User: A leucine on one helix of PrtN, the pyocin activator protein from Neisseria, is touched by more residues of this 68-residue minibinder than any other. What surrounds it?

Target sequence: MPDSAAREKSCKNLKRKNPPQNTQRKSETKVKQMENLPTQQRLLLIYGKTHITLEQAVADWMPHINIERAKRRAKTQTLPWPVISSEDSQKSGLFVSLAAIAEWLDLREQEAQENWKKMNQ

Starting binder: SFRRAFRRNFGKNPEAARELAELFREQIRPGSRLYRSLRRALRYYRRGDYERFLRELLRVIEEQAAAQ

Reply: That is the target's Leu45, and the binder's Phe2, Phe6, Phe10 and Leu20 all rest against it. Binder helix 1 also reaches the following loop at Gly48, helix 2 runs from Thr50 past Gln41 to Pro38, and helix 4 meets Gln33 and Met34. All structures and binding changes here are computed predictions, with no laboratory measurement behind them.

User: What happens with leucine in place of the binder's Ala65, which touches the target's Gln33 and Met34?

Reply: Predicted binding is stronger, and this becomes the current lead. Leu65 packs against Gln33, makes a backbone hydrogen bond to it, and reaches the target's Leu37. The longer side chain probably covers nonpolar surface that alanine cannot reach.

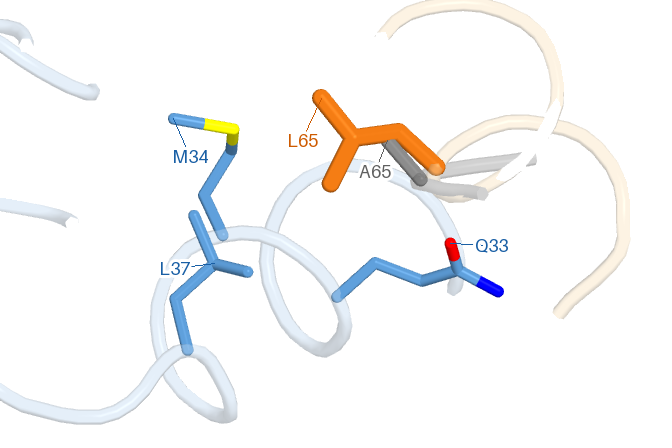
Leucine (orange) in place of Ala65 (gray), with target residues Gln33, Met34 and Leu37 (blue). Each close-up shows one of several predicted models, with close polar atoms joined by dashes; the text counts only contacts that most of the models share.

User: The binder's Asn9 hydrogen-bonds to the backbone of the target's Leu45 and Ile46 and touches Gly48. What about lysine there?

Reply: It strengthens predicted binding and joins Leu65 in the current lead. Lys9 keeps those contacts and adds packing on Ile46. Carbonyls left exposed at a helix's end generally suit a positive charge, which may explain the gain.

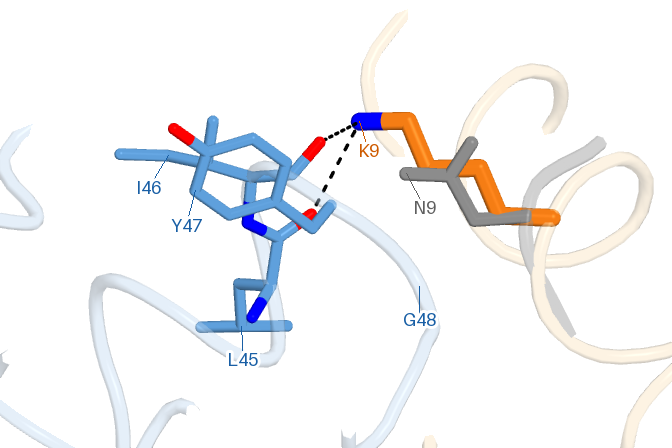
Lysine in place of Asn9, beside target residues Leu45 to Gly48.

User: And asparagine in place of the binder's Ser1, which has no lasting target contact?

Reply: Predicted binding is essentially unchanged, so serine stays. Asparagine finds no steady partner either.

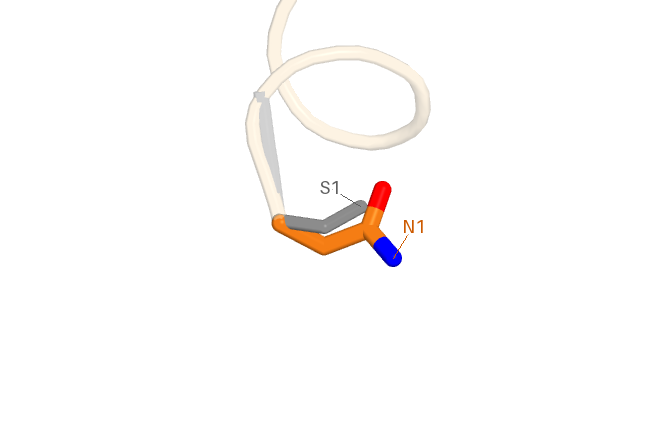
Asparagine in place of Ser1.

User: The binder's Phe10 lies against the target's Leu45 and Gly48. How does leucine do there?

Reply: Predicted binding is much weaker. Leu10 touches only Gly48, the binder shifts, and its Lys9 loses the hydrogen bond to Leu45. Glycine leaves the backbone exposed, and a broad ring probably spans it and Leu45 as leucine cannot.

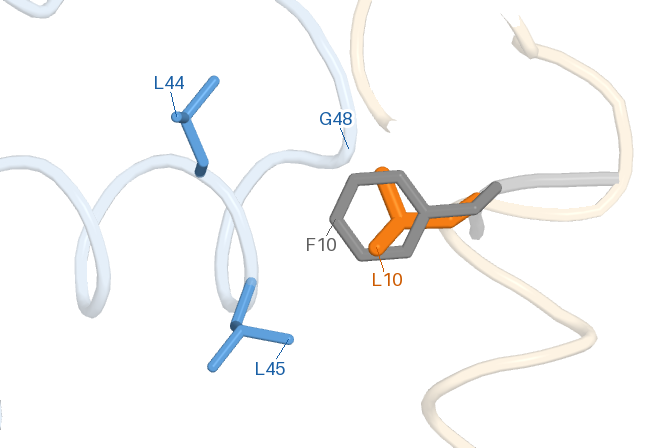
Leucine in place of Phe10, near the target's Leu44, Leu45 and Gly48.

User: What about lysine in place of the binder's Glu62, which just grazes the target's Lys30?

Reply: That weakens predicted binding. Lys62 has no steady contact. Turning a mild attraction to Lys30 into repulsion could be responsible, though so faint a contact is thin evidence.

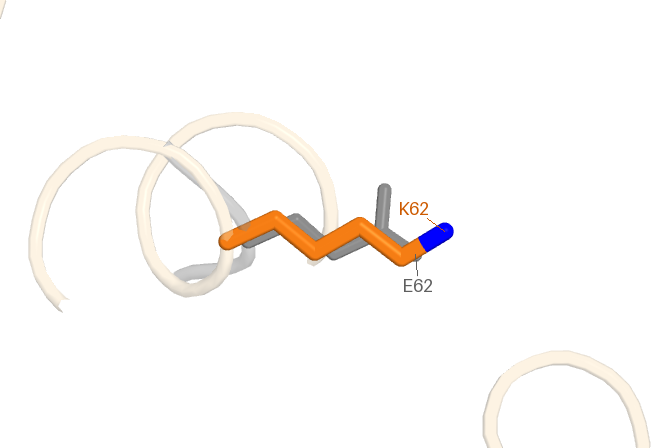
Lysine in place of Glu62.

User: Take glutamate in place of Ser1, tryptophan for Arg3, leucine for Phe6 and serine for Glu19. What do the originals touch?

Reply: Ser1 and Arg3 have no steady contacts, Phe6 meets the target's Leu45, and Glu19 touches Thr50 and, in the current lead, hydrogen-bonds to Gln40. The variant's predicted binding is weaker. Glu1 stays free, Trp3 reaches the target's Lys30, and Leu6 keeps Leu45, while Ser19 only brushes Leu44 and Thr50. The lost hydrogen bond may matter, but its effect is not isolated.

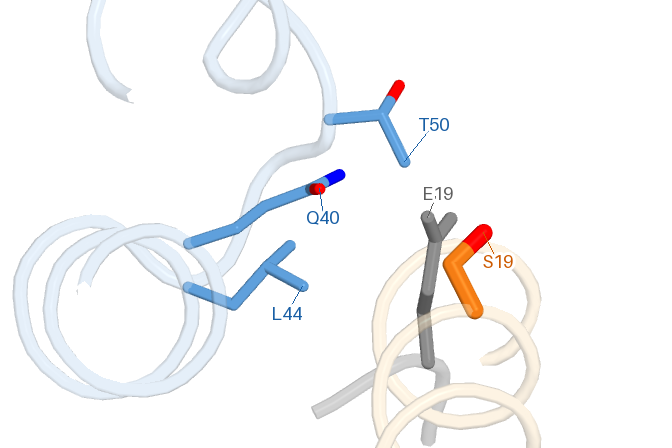
Serine in place of Glu19, with the target's Gln40, Leu44 and Thr50.

User: How about leucine in place of Phe10, asparagine for Gln27, aspartate for Tyr50 and alanine for Leu65?

Reply: Phe10 covers the target's Leu45 and Gly48, Gln27 meets Pro38, and Leu65 touches Gln33, Met34 and Leu37, while the binder's Tyr50 has no steady contact. Predicted binding is far weaker, with no reliable placement of the binder. Leu10 is costly even alone, and Ala65 undoes an earlier gain, so both probably contribute.

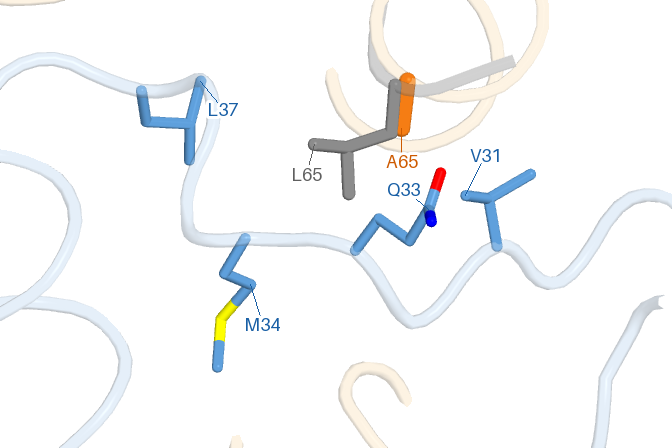
Alanine in place of Leu65, near the target's Gln33, Met34 and Leu37.

User: Suppose threonine alone replaces Phe10, over the target's Leu45 and Gly48.

Reply: Modelled binding becomes much weaker, and the binder's position is uncertain. Small and partly polar, threonine presumably cannot supply the ring's coverage.

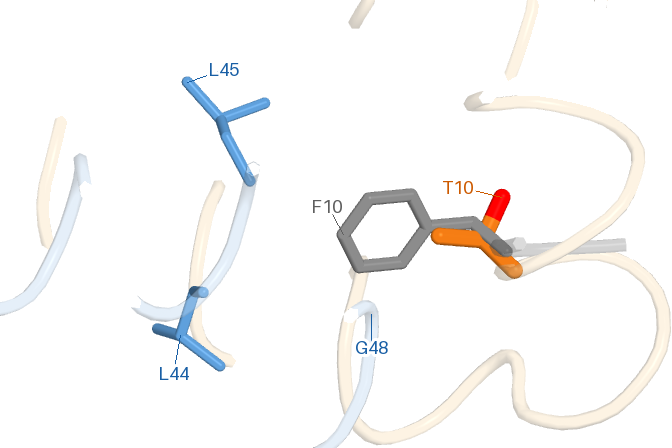
Threonine in place of Phe10, near the target's Leu44, Leu45 and Gly48.

User: Glu19 hydrogen-bonds to the target's Gln40 and touches Thr50. What does aspartate do there?

Reply: It gives weaker predicted binding. Asp19 keeps Thr50 but loses the hydrogen bond. The charge is the same and the side chain one carbon shorter, so reach seems to matter.

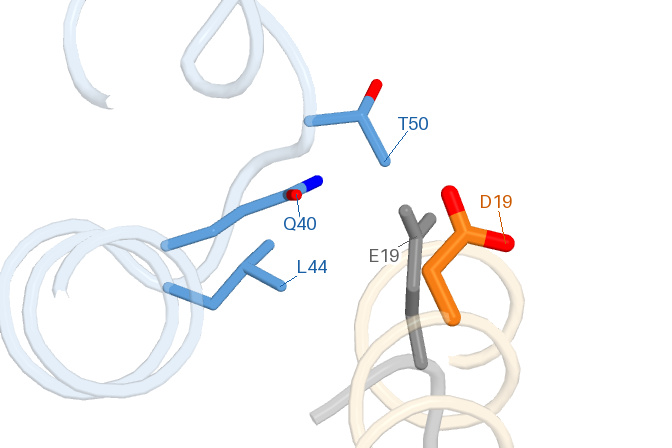
Aspartate in place of Glu19, with the target's Gln40, Leu44 and Thr50.

User: Consider isoleucine in place of Phe10, leucine for Asn13, alanine for Leu20 and phenylalanine for Leu23.

Reply: On the target, Phe10 covers Leu45 and Gly48, and Asn13 hydrogen-bonds to Gly48's backbone. Leu20 meets Gln41, Leu44 and Leu45, and Leu23 meets Gln40 and Gln41, with a backbone hydrogen bond to the latter. Predicted binding is far weaker, and no dependable arrangement emerges. Leucine cannot make asparagine's side-chain hydrogen bonds and alanine offers little packing, but losing the ring might suffice.

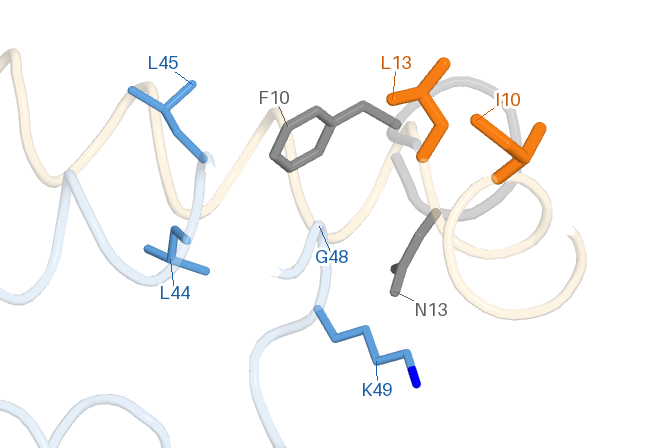
Leucine for Asn13 and isoleucine for Phe10, near the target's Leu45, Gly48 and Lys49.

User: And tyrosine in place of Phe2, serine for Lys9, lysine for Phe10 and phenylalanine for Leu65?

Reply: Both original phenylalanines touch the target's Leu45, Lys9 bonds to the backbone there and at Ile46, and Leu65 covers Gln33, Met34 and Leu37. The prediction is much weaker binding, without a trustworthy placement. A charge replacing the Phe10 ring and a shorter residue 9 are plausible causes, though the four effects cannot be separated.

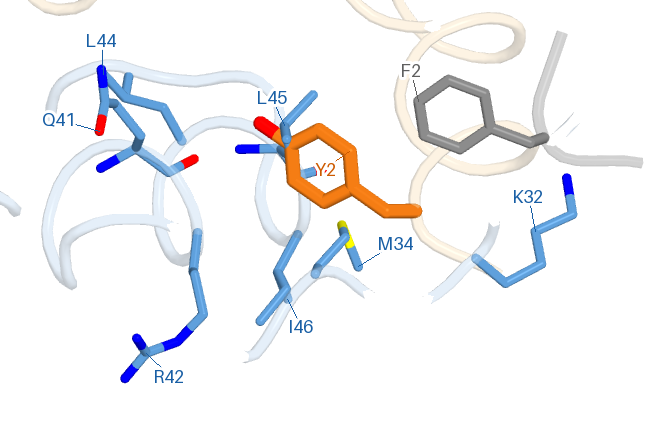
Tyrosine in place of Phe2, near the target's Met34, Arg42 and Leu45.

User: The binder's Gln64 has no steady contact. What about methionine?

Reply: Predicted binding hardly moves, so the current lead stands. Met64 finds no partner, and the backbone hydrogen bond between the binder's Leu23 and the target's Gln41 disappears at no evident cost.

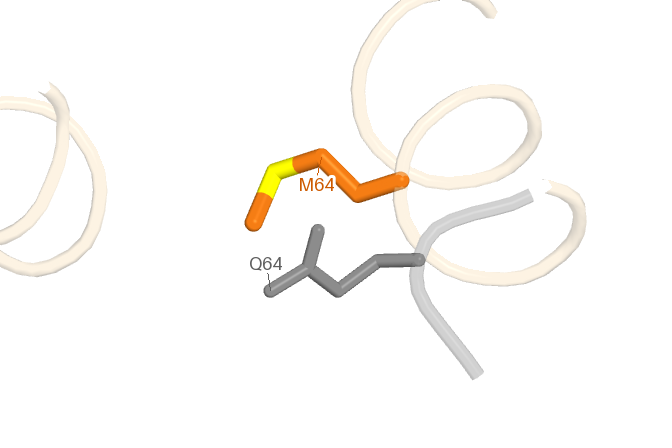
Methionine in place of Gln64.

User: What about alanine in place of Leu23, which packs on the target's Gln40 and Gln41?

Reply: Much weaker binding is predicted. Ala23 still touches Gln41 and keeps the backbone hydrogen bond, but loses Gln40. Glutamines have nonpolar stems, and leucine's fit against both is probably what counts.

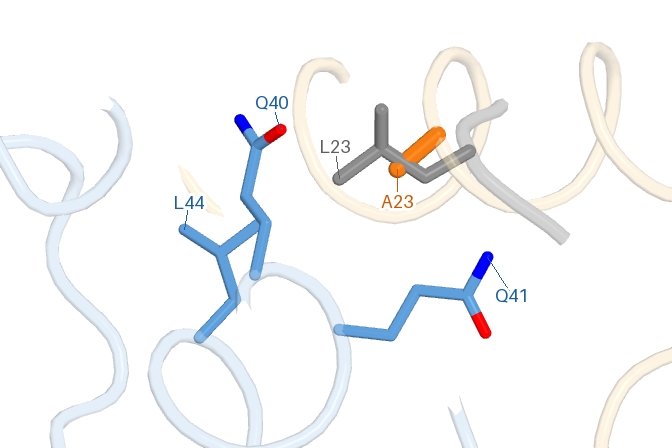
Alanine in place of Leu23, with the target's Gln40, Gln41 and Leu44.

User: And glycine in place of Ser1, which has no steady partner?

Reply: Predicted binding stays about level, and serine remains. Gly1 makes no lasting contact either, so this tip seems to contribute little.

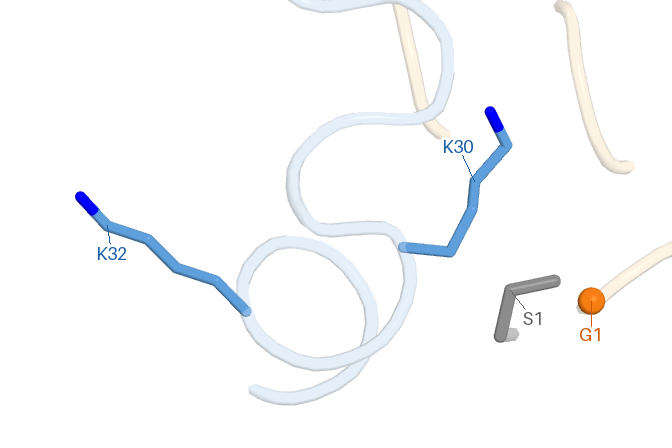
Glycine in place of Ser1, near the target's Lys30 and Lys32.

User: Take serine in place of Arg3, glycine for Lys9, proline for Glu19 and arginine for Ile61.

Reply: Arg3 has no steady contact and Ile61 skims the target's Leu45. Lys9 hydrogen-bonds to the Leu45 and Ile46 backbone, and Glu19 to Gln40. Predicted binding is far weaker, and the binder cannot be placed with confidence. Glycine and proline remove hydrogen-bonding side chains and tend to destabilize helices, which could both contribute.

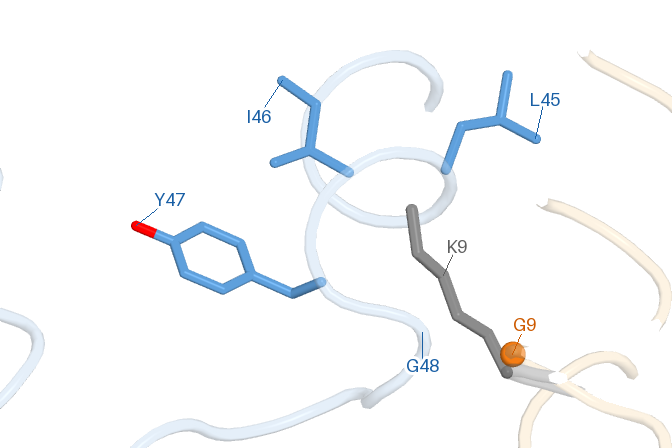
Glycine in place of Lys9, beside target residues Leu45 to Gly48.

User: What of leucine in place of Phe10, glycine for Ala16, arginine for Leu23 and asparagine for Glu62?

Reply: In that order, the originals touch the target's Leu45 and Gly48, Lys49, Gln40 and Gln41, and, faintly, Lys30. This variant has much weaker predicted binding and no reliable docking. Leu10 alone causes a large drop, so little can be concluded about the others.

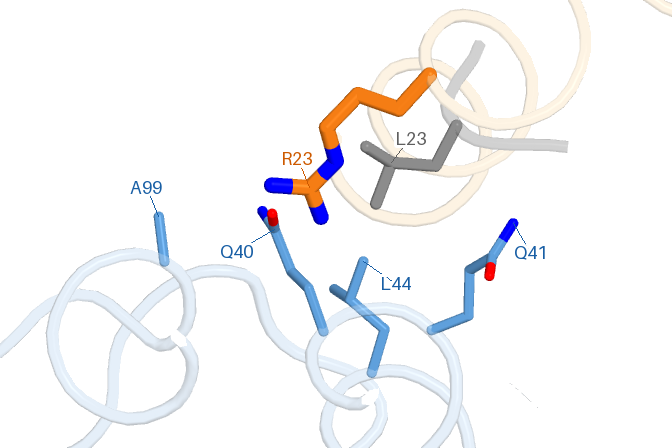
Arginine in place of Leu23, near the target's Gln40, Gln41 and Leu44.

User: How about arginine in place of Glu26, leucine for the binder's Tyr45, valine for Ile61 and methionine for Gln64?

Reply: Of those, only Ile61 contacts the target, lightly, at Leu45. Predicted binding is stronger, and all four enter the current lead. Val61 packs on the target's Leu45 and Met64 on Leu37, while binder positions 26 and 45 still have no steady contact. Elsewhere, the binder's Asn13 gains packing on Gly48, Leu20 leaves the target's Leu45, and Leu23 loses its backbone hydrogen bond. Helix 4 may sit better, but no single replacement earns the credit, and Met64 alone makes no clear difference.

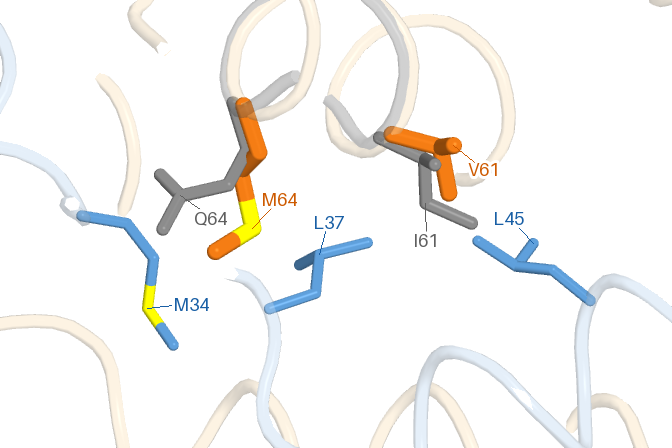
Valine for Ile61 and methionine for Gln64, with the target's Met34, Leu37 and Leu45.

User: What about tyrosine in place of Glu19, which bonds to the target's Gln40 and touches Thr50?

Reply: Predicted binding is about the same, so glutamate stays. Tyr19 keeps both contacts and adds packing on Gln40 and Leu44, without evident benefit. Alongside aspartate, this suggests that reaching Gln40 matters more than carrying a charge.

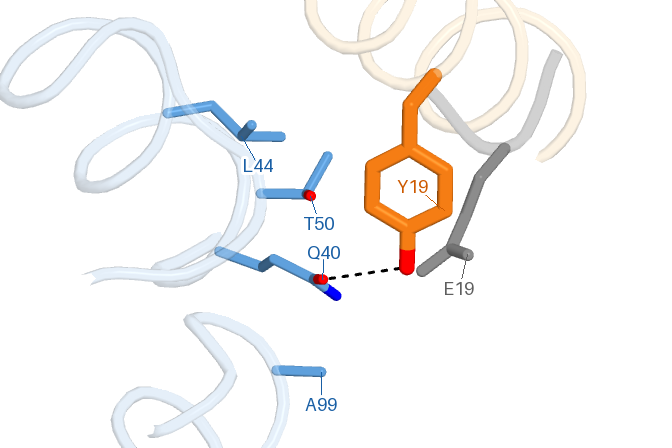
Tyrosine in place of Glu19, with the target's Gln40, Leu44 and Thr50.

User: And phenylalanine alone in place of Leu23, against the target's Gln40 and Gln41?

Reply: Predicted binding is much weaker, with no credible placement. Since alanine also fares poorly, the space probably suits a medium-sized side chain, with a rigid ring too bulky.

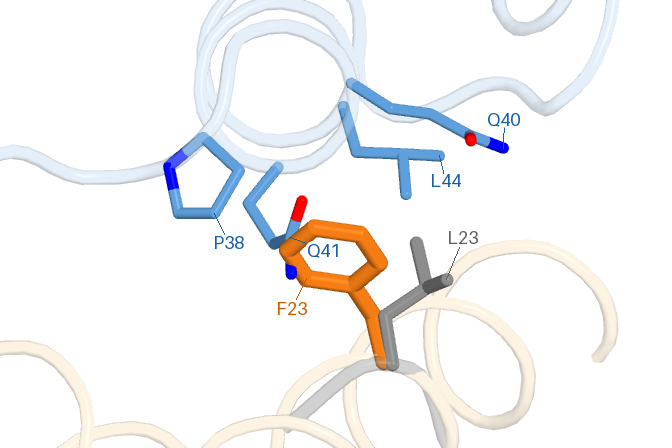
Phenylalanine in place of Leu23, near the target's Pro38, Gln40, Gln41 and Leu44.

User: Which design comes out best overall?

Reply: The one carrying Lys9, Arg26, Leu45, Val61, Met64 and Leu65. Its predicted binding is much stronger than the starting binder's, and its interface is modelled with confidence.

Final binder: SFRRAFRRKFGKNPEAARELAELFRRQIRPGSRLYRSLRRALRYLRRGDYERFLRELLRVVEEMLAAQ

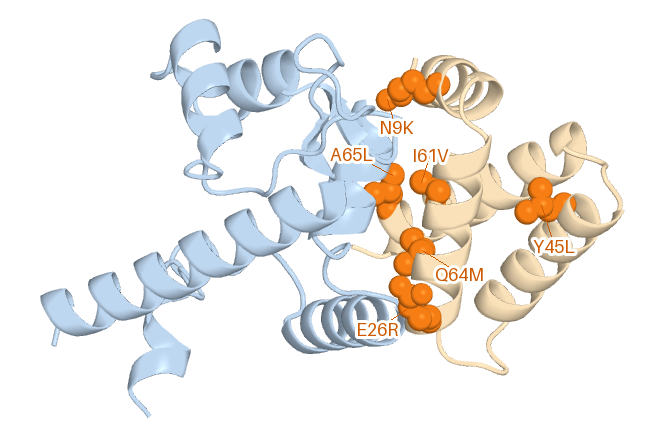
The final complex, with the target pale blue, the binder pale orange and side chains that differ from the start as orange spheres.

User: So what does this target want from a binder?

Reply: The predictions favor nonpolar cover for the target's Leu45, from the binder's Phe6, Val61 and especially Phe10, whose ring also spans Gly48. Hydrogen-bond donors suit the neighboring backbone: lysine at binder position 9 for Leu45 and Ile46, and Asn13, never varied alone, for Gly48.

Along binder helix 2, they favor leucine at 23 against the target's Gln40 and Gln41, flanked by Leu20, Phe24 and Gln27. Position 19 appears to need a hydrogen-bonding side chain long enough to reach Gln40, such as glutamate or tyrosine. On helix 4, Leu65 covers the target's Leu37, joined by Met64 in the final combination.

They argue against giving up the ring at binder position 10, a much smaller or bulkier residue at 23, a shorter one at 19, and lysine at 62.